# Single substitutions in a minibinder against a Pseudoalteromonas CoA pyrophosphatase

The surface covered by the binder lay at the N-terminal end of the target, a CoA pyrophosphatase from Pseudoalteromonas. It comprised the first helix, the loop that follows it and a neighbouring strand. The binder was a 63-residue miniprotein with three helices and a C-terminal loop. All structures, and all effects of substitutions on binding, were computed rather than measured.

Target sequence: MRFAEFVSRFMLYTQSGVNTYSPMKLRQSAVLVPVVNIDDQAHLLLCKRPTYLKHHPGQICFPGGKVDPDDRSVVHTALRECHEELDIPVENVTILGQIEPIDTTTGFSISPIIATLNWPLSIKPNPGEVEATFLISLEEAMKPSNWSQIKVPVKHRTITVNGKMTEQGLLWGATAKIMHNLFERIS

Starting binder sequence: MTREELKSLVNELVKMYEGEEDNSDFVEWLKKNLTPEEFKEFKEMLEEYVEEEAKKGRLFKNR

Computed backbone of the complex, before any changes:
């Protein structure tokens, strides 16, 4: 998808009158969904978690984290976490808006904050939180044929997920759901 | 509607977006009141605006 087309479609998005609010007792979190312009084409910036971490080792995610007591909004959470994890100054980020939160099986509600970044940009990943960053083409990710049903081991069982293979591994779970919800909004 | 009037509607949407205003009612009004041909032209003009501002690094700089 062309970058200008993506931005324009997102600006013209109107949500139907359906209430999508999650239960109040979930812990709140936010991610920044960074969209960049490369040769007039929209791309998503993604992170890979270090493989040595206890929780979600090597998983592909957007920059983000838990809402802190001093955060003014989920937008401030997303910007703060993005700056901490990638050293991206807030002045390089343009907020487009928010899409519906998703609930995780781990007791979190994730607020996805859609944004654009000035590009190219020098990214300095925090090595304690981010092993690598990479880009995926929005157009390629929107093709259903690039997603498949994949079995993933979870604790003491195997589950089947809708996943996409990337240069940094399998994209699935909450990250994939955020992407699919974004794709529905711009279709 | 004239091209100049459609351009004015594009500028209004951009201004609402830069002001972080809820634009849902305005967008619904556009969908109801523009013909399909006018709405297509409006979308093309909006894309041209976004493309030019993004290339200059100015997209929504007033937000």
């Amino acid at each position: 998808m062309r970058f200008a087309e993506f931005v324009s479609r997102f600006m013209l998005y109107t949500q139907s009158g359906v209430n999508t609010y999650s239960p109040m007792k979930l812990r709140q979190s936010a991610v920044l969904v960074p969209v960049v312009n490369i040769d007039d084409q929209a791309h998503l910036l993604l992170c890979k978690r270090p493989t040595y971490l206890k929780h979600h080792p090597g998983q592909i995610c957007f920059p983000g984290g838990k809402v802190d007591p001093d955060d003014r909004s989920v937008v401030h959470t997303a910007l703060r976490e993005c700056h901490e994890e990638l050293d991206i100054p807030v002045e390089n980020v343009t907020i487009l808006g928010q899409i519906e939160p998703i609930d995780t099986t781990t007791g979190f509600s994730i607020s996805p904050i859609i944004a654009t970044l000035n590009w190219p940009l020098s990214i300095k990943p925090n090595p304690g939180e981010v092993e690598a960053t990479f880009l995926i083409s929005l157009e390629e990710a929107m093709k259903p044929s690039n997603w498949s049903q994949i079995k993933v081991p979870v604790k003491h069982r195997t589950i089947t997920v809708n996943g996409k293979m990337t240069e940094q591994g399998l994209l699935w779970g909450a990250t994939a759901k955020i992407m699919h919800n974004l794709f529905e909004r711009i279709s | 509607m004239t091209r100049e009037e459609l351009k004015s509607l594009v500028n209004e949407l951009v201004k609402m977006y830069e002001g972080e205003e809820d634009n849902s009612d305005f967008v619904e009004w556009l969908k109801k009141n523009l013909t399909p041909e006018e709405f297509k032209e409006f979308k093309e003009m909006l894309e041209e605006y976004v493309e030019e501002e993004a290339k200059k690094g100015r997209l929504f700089k007033n937000r």

Target residues are labelled as such throughout; all others belong to the binder. In the starting model, binder helix 3 ran along the target helix, helix 2 met the target loop, and helix 1 and the C-terminal loop reached both the target helix and the strand. Each variant carried one substitution and was compared with the running best, initially the starting design.

## F39M

F39, in helix 3, only grazed target L12. Under F39M, the predicted affinity of the binder did not move appreciably. M39 had no persistent target contact, while the E47 backbone gained a hydrogen bond to target S8. The aromatic ring apparently contributed little to the interface. The substitution was not carried forward.

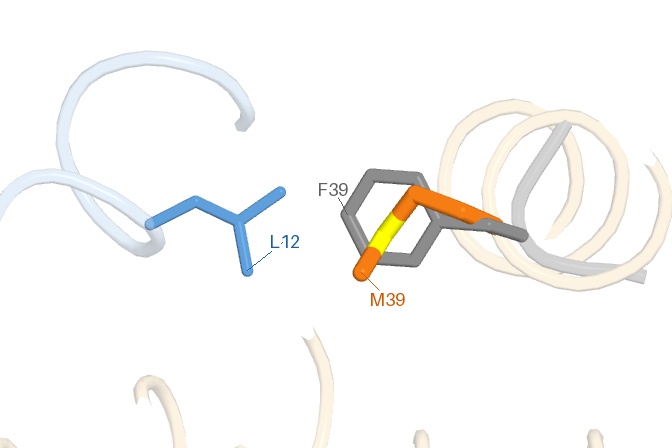
F39M beside target L12, with the old side chain in gray, the new one in orange and the target in blue. Here and below, any dashes link polar atoms that lie close in one sampled model; some don't hold up in repeat predictions, and the text doesn't count them.

## L46M

L46, in helix 3, rested against target S8, M11 and L12. The interaction made by the L46M variant was predicted to lose much of its strength against the running best. The variant could not be placed reliably on the target, so its contacts are unknown. Methionine is also hydrophobic, which suggests that this site depended on the shorter, branched shape of leucine. L46 was kept.

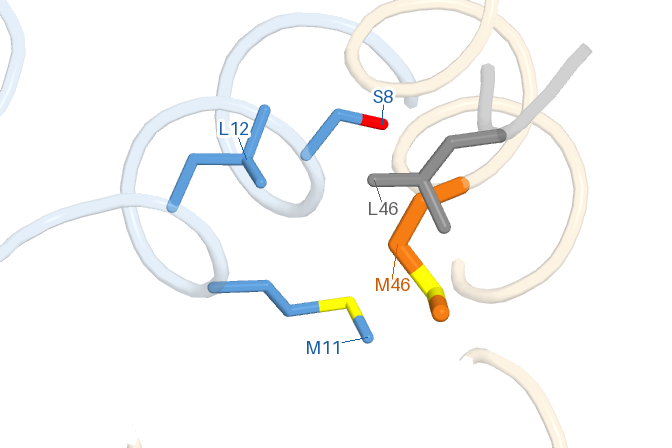
L46M, with the variant laid onto the earlier pose, beside target S8, M11 and L12.

## K61A

K61, in the C-terminal loop, made marginal contact with target N118. With K61A, computed affinity was retained at about the level of the running best. Alanine made no lasting contact, so the long, charged lysine had probably added little. The running best was unchanged.

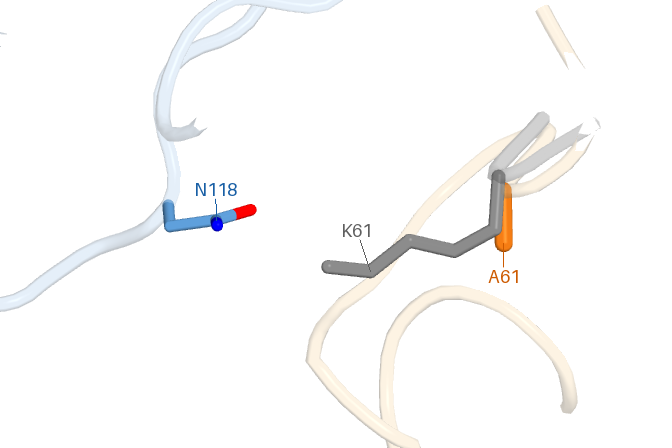
K61A and target N118.

## F60Y

F60, in the C-terminal loop, spanned target V7 and M11 on the helix and target T94 and L96 on the strand. Under F60Y, the modelled affinity moved sharply downward. Y60 kept the strand contacts and hydrogen-bonded to the backbone of target I95, but left target V7 and M11. R63 lost its own bond to that backbone, and Y17 switched its hydrogen bond from the backbone of target L96 to that of target M11.

The added hydroxyl probably drew the ring toward a polar partner and away from the nonpolar face of the target helix. New contacts of E51 with target A4 and L59 with target T94 did not compensate, and F60 was kept.

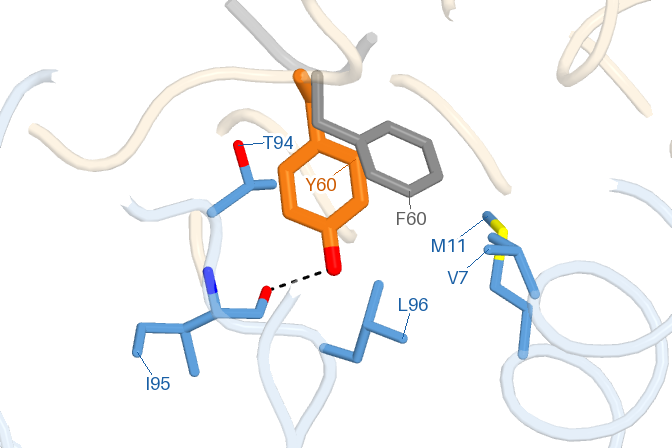
F60Y among target V7, M11, T94, I95 and L96.

## K43Q

K43, in helix 3, lay against target L12. The computed interaction of the K43Q variant kept roughly the strength of the running best. Glutamine made the same contact, suggesting that it relied on the methylene groups common to both side chains and did not need the charge. The variant was not adopted.

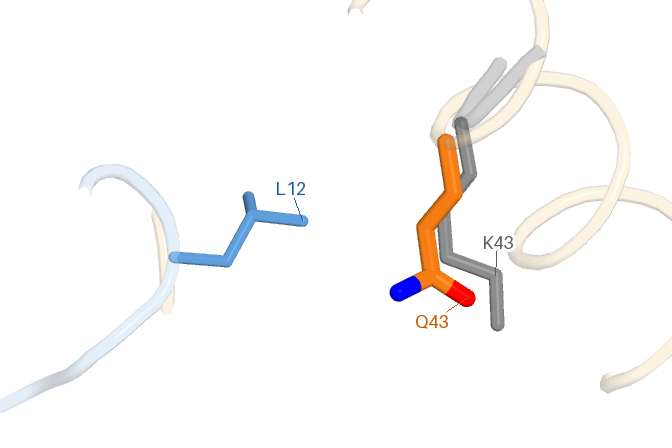
K43Q next to target L12.

## E28I

E28, in helix 2, touched target T14 and formed a hydrogen bond with it. With E28I, predicted affinity stayed near that of the running best. Isoleucine held no stable target contact. The lost hydrogen bond may have been worth little, as is common where water competes for the same groups. E28 remained.

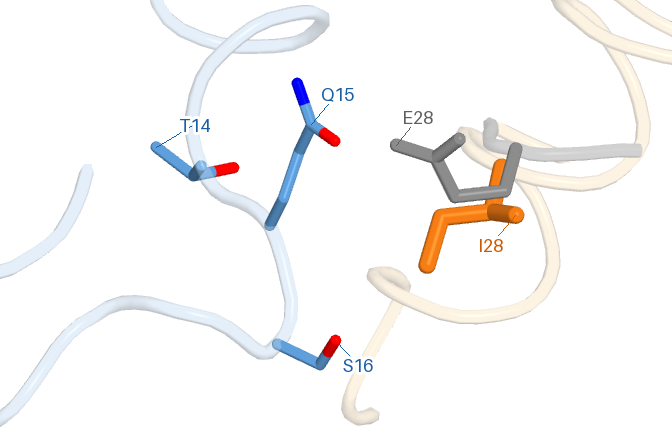
E28I with target T14, Q15 and S16.

## F60A

F60A removed the ring that contacted target V7, M11, T94 and L96. Under this substitution, the expected affinity fell steeply. A60 lay against target N118 instead, and R63 lost its hydrogen bond to the backbone of target I95, although E51 gained contact with target A4. Taken with F60Y, this suggests that a large, wholly nonpolar side chain both filled the site and positioned the binder's C-terminal loop. The variant was discarded.

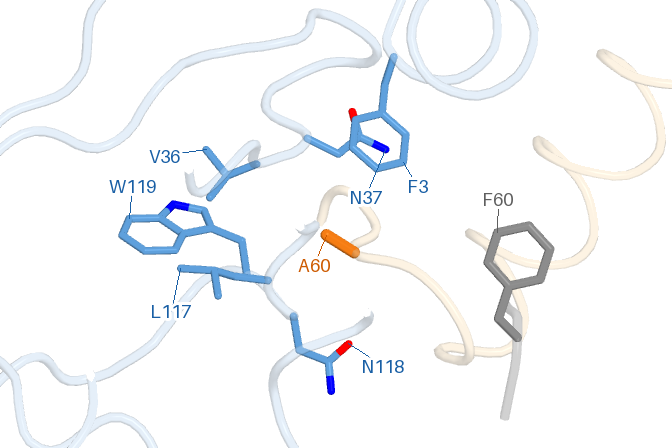
F60A, with the old binder laid onto the new pose, near target F3, V36, N37, L117, N118 and W119.

## E28K

E28K reversed the charge of the helix 2 residue that hydrogen-bonded to target T14. The variant was predicted to bind about as strongly as the running best. K28 still touched target T14, without the hydrogen bond, and K31 gained a bond to the backbone of target L12. Since acidic, basic and nonpolar residues fared alike, position 28 appeared permissive. The substitution was not taken up.

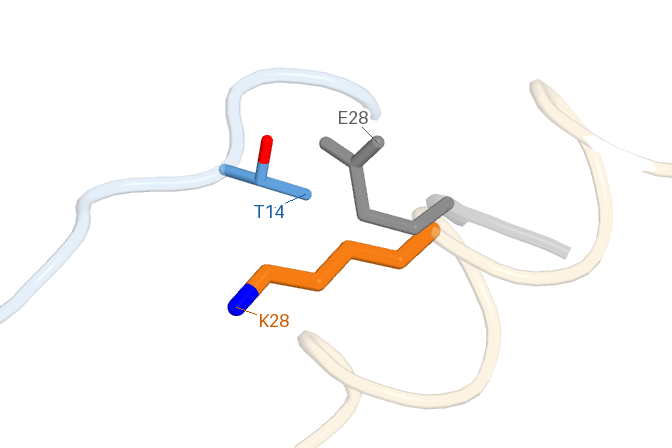
E28K beside target T14.

## K61E

K61E placed an acid where the loop lysine had brushed target N118. Modelled affinity was essentially retained from the running best. Like alanine, glutamate found no steady partner, which implies that charge here mattered little to the target. K61 stayed in place.

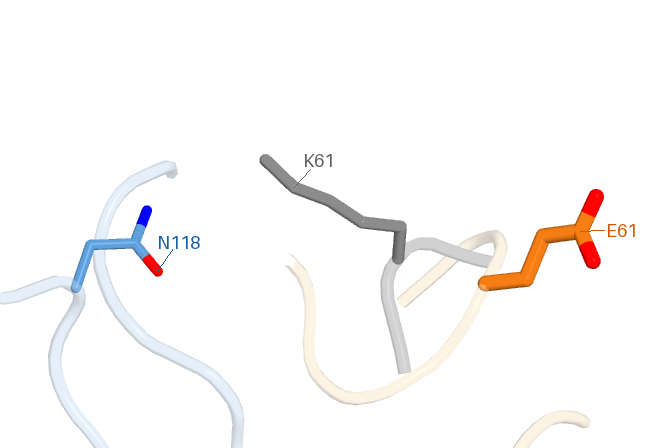
K61E and target N118.

## L59Y

L59, in the C-terminal loop, sat against target F3 and V7. Under L59Y, the predicted affinity moved downward. Y59 kept target F3 but exchanged target V7 for target T94 and T116, and E51 gained contact with target A4. The larger ring may have fitted poorly beside the target helix, with its new contacts failing to repay the one it gave up. L59 was kept.

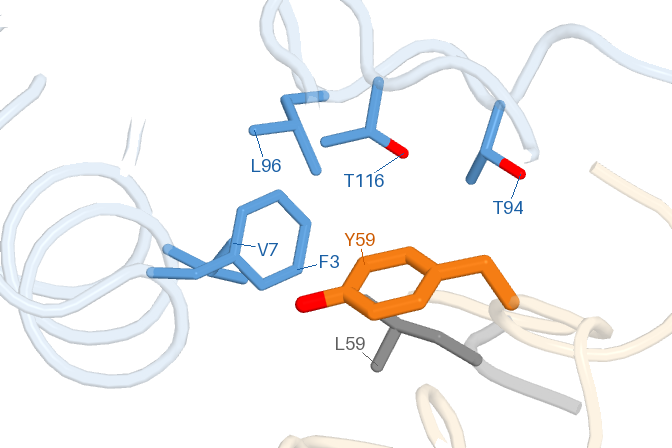
L59Y among target F3, V7, T94, L96 and T116.

## V50E

V50, in helix 3, contacted target A4 and V7. The interaction made by the V50E variant was computed to be far weaker than that of the running best. No dependable binding geometry emerged. A likely cause was the cost of burying a carboxylate against two small nonpolar side chains that could not replace its surrounding water. V50 was kept.

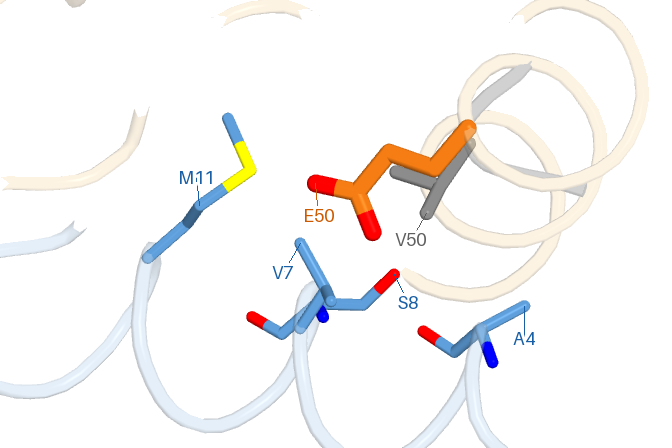
V50E, with the variant superimposed on the earlier pose, beside target A4, V7, S8 and M11.

## S24N

S24, in helix 2, only just reached target T14. With S24N, predicted affinity improved over the running best. N24 settled against target T14 and hydrogen-bonded to the backbone of target Q15. Elsewhere, K31 gained a bond to the backbone of target L12, and Y17 lost its bond to the backbone of target L96. The longer amide side chain probably engaged the target loop where serine fell short. This variant became the running best.

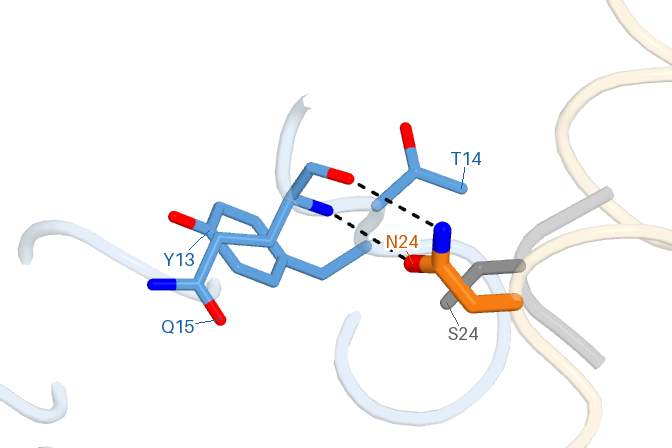
S24N with target Y13, T14 and Q15.

## Y17F

In the S24N design, Y17 of helix 1 lay against target M11 and L96. Under Y17F, the computed affinity hardly moved. F17 preserved both contacts. Elsewhere, L59 gained contact with target F3, E47 approached the like-charged target E5, and K61 lost a hydrogen bond to the backbone of target E91. The ring seemed sufficient in this background, where the bond from Y17 to target L96 was already absent. The substitution was not carried forward.

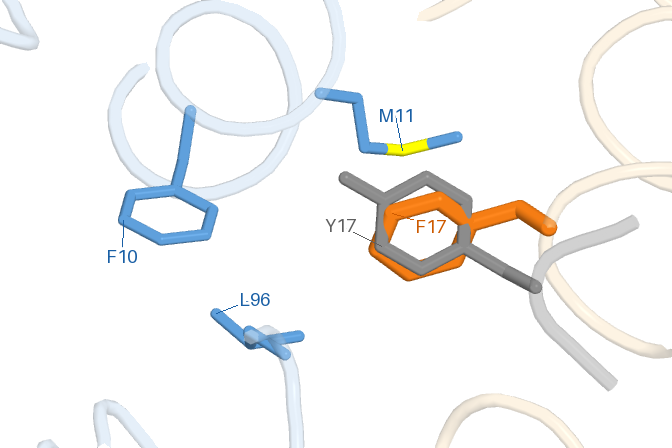
Y17F beside target F10, M11 and L96.

## K43M

In the running best, K43 touched target L12 and held its positive charge close to that of target R9. The modelled interaction of the K43M variant gained strength over the running best. M43 lay across target S8, R9 and L12. L13 shifted from target M11 to target L12, while Y17 reached target T14 and regained its bond to the backbone of target L96. N24 lost its contacts with target T14 and Q15.

Relief of charge repulsion may have helped. However, glutamine had also removed the charge without benefit, albeit before S24N, so broader nonpolar packing was the likelier explanation. K43M joined S24N in the running best.

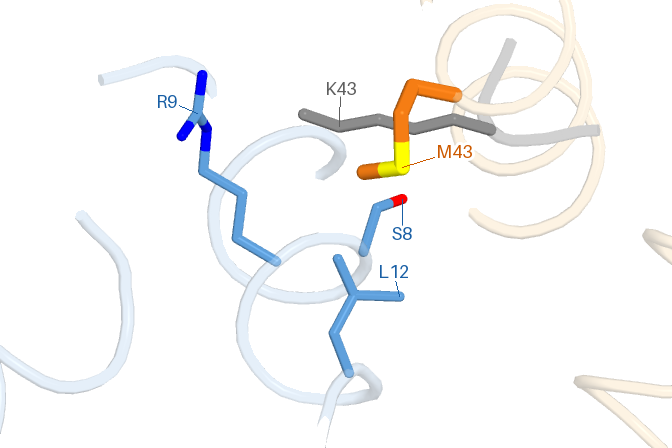
K43M against target S8, R9 and L12.

## K55R

K55, in helix 3, had no persistent contact with the target. With K55R, expected affinity remained close to that of the running best. Arginine likewise found no partner, and a hydrogen bond between the E21 backbone and target T14 was lost. Exchanging basic residues outside the interface presumably altered little. K55 was kept.

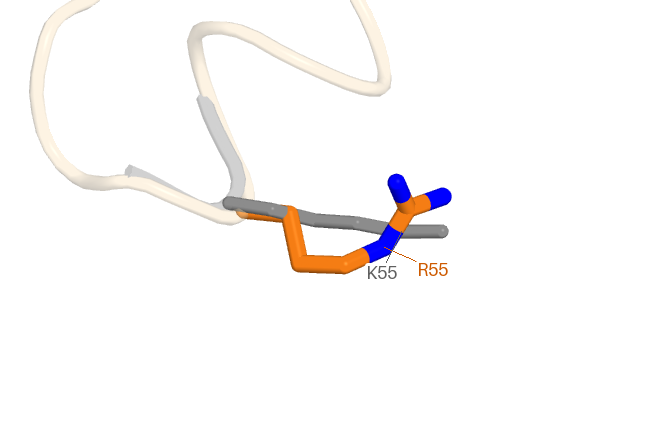
K55R, with no target residue close enough to be drawn.

## E47P

E47, in helix 3, formed a salt bridge with target R2 and touched target A4 and the like-charged target E5. Its backbone also hydrogen-bonded to target S8. Under E47P, the predicted affinity dropped far below that of the running best. The position of the variant on the target was too uncertain to assign contacts. Proline cannot form the salt bridge and, lacking a backbone amide hydrogen, probably distorted the helix carrying L46 and V50; these effects could not be separated. E47 was kept.

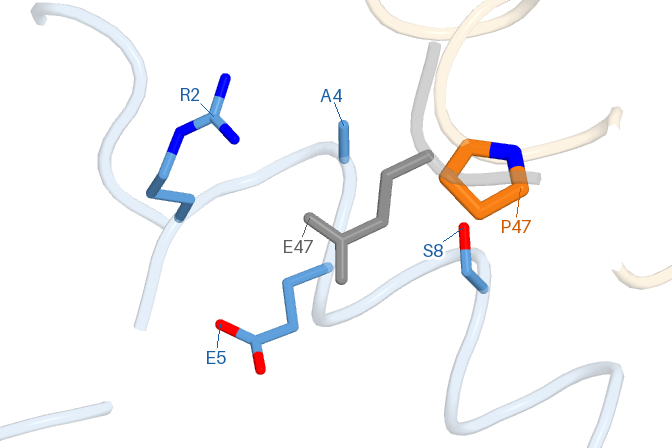
E47P with target R2, A4, E5 and S8.

## E20H

E20, in the loop between helices 1 and 2, lightly touched target S16. The interaction made by the E20H variant was predicted to gain strength over the running best. H20 made the same marginal contact, so the contacts did not explain the improvement. The substitution was carried forward.

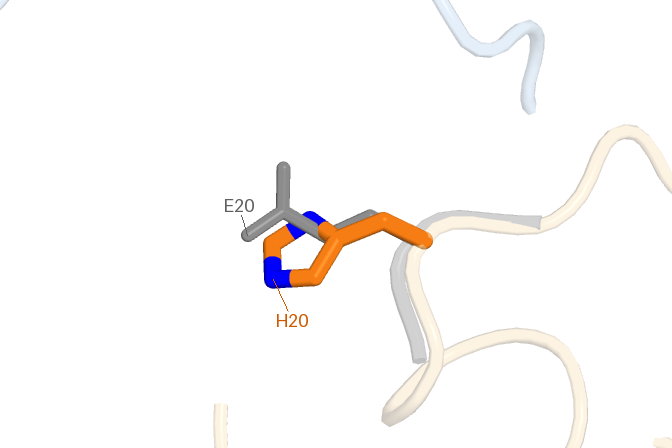
E20H, with no target residue near enough to be shown.

## The design carrying S24N, K43M and E20H

The best design overall combined S24N, K43M and E20H. Its predicted binding was far better than that of the starting design, and its interface was modelled with confidence.

Final binder sequence: MTREELKSLVNELVKMYEGHEDNNDFVEWLKKNLTPEEFKEFMEMLEEYVEEEAKKGRLFKNR

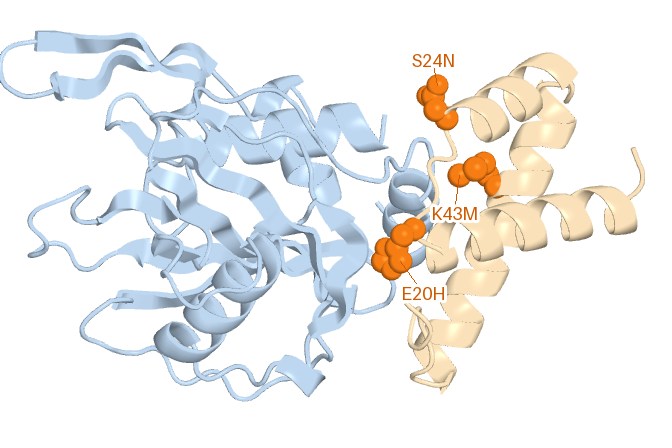
The final complex, with the target in pale blue, the binder in pale orange and the side chains changed by E20H, S24N and K43M as orange spheres.

In this model, M43, L46, E47 and V50 lined the target helix, and both E47 and E51 formed salt bridges with target R2. F60 contacted target V7, M11 and L96, while Y17 and R63 hydrogen-bonded to the backbone of the target strand. D22 and N23 formed hydrogen bonds along the target loop, and N24, V27, E28 and K31 gathered around target Y13.

## What the predictions favored

The predictions favored a closely fitted nonpolar surface over the target's first helix and the adjacent strand. This meant leucine at binder position 46, a small nonpolar residue such as valine at 50, and phenylalanine at 60, with methionine at 43 extending the packing across target S8, R9 and L12. Around that core, they favored a helix-compatible residue at 47, where glutamate paired with target R2, and asparagine over serine at 24, facing the target loop. Histidine was preferred to glutamate at 20 for reasons that remained unclear. Either aromatic residue tested served at 17, and positions 28, 39, 55 and 61 tolerated the substitutions tried without gaining from them.

The predictions disfavored a negative charge at 50, proline at 47 within helix 3, tyrosine in place of leucine at 59, and loss of the ring at 60. In the core, even seemingly conservative changes, methionine at 46 or an added hydroxyl at 60, carried a large predicted cost.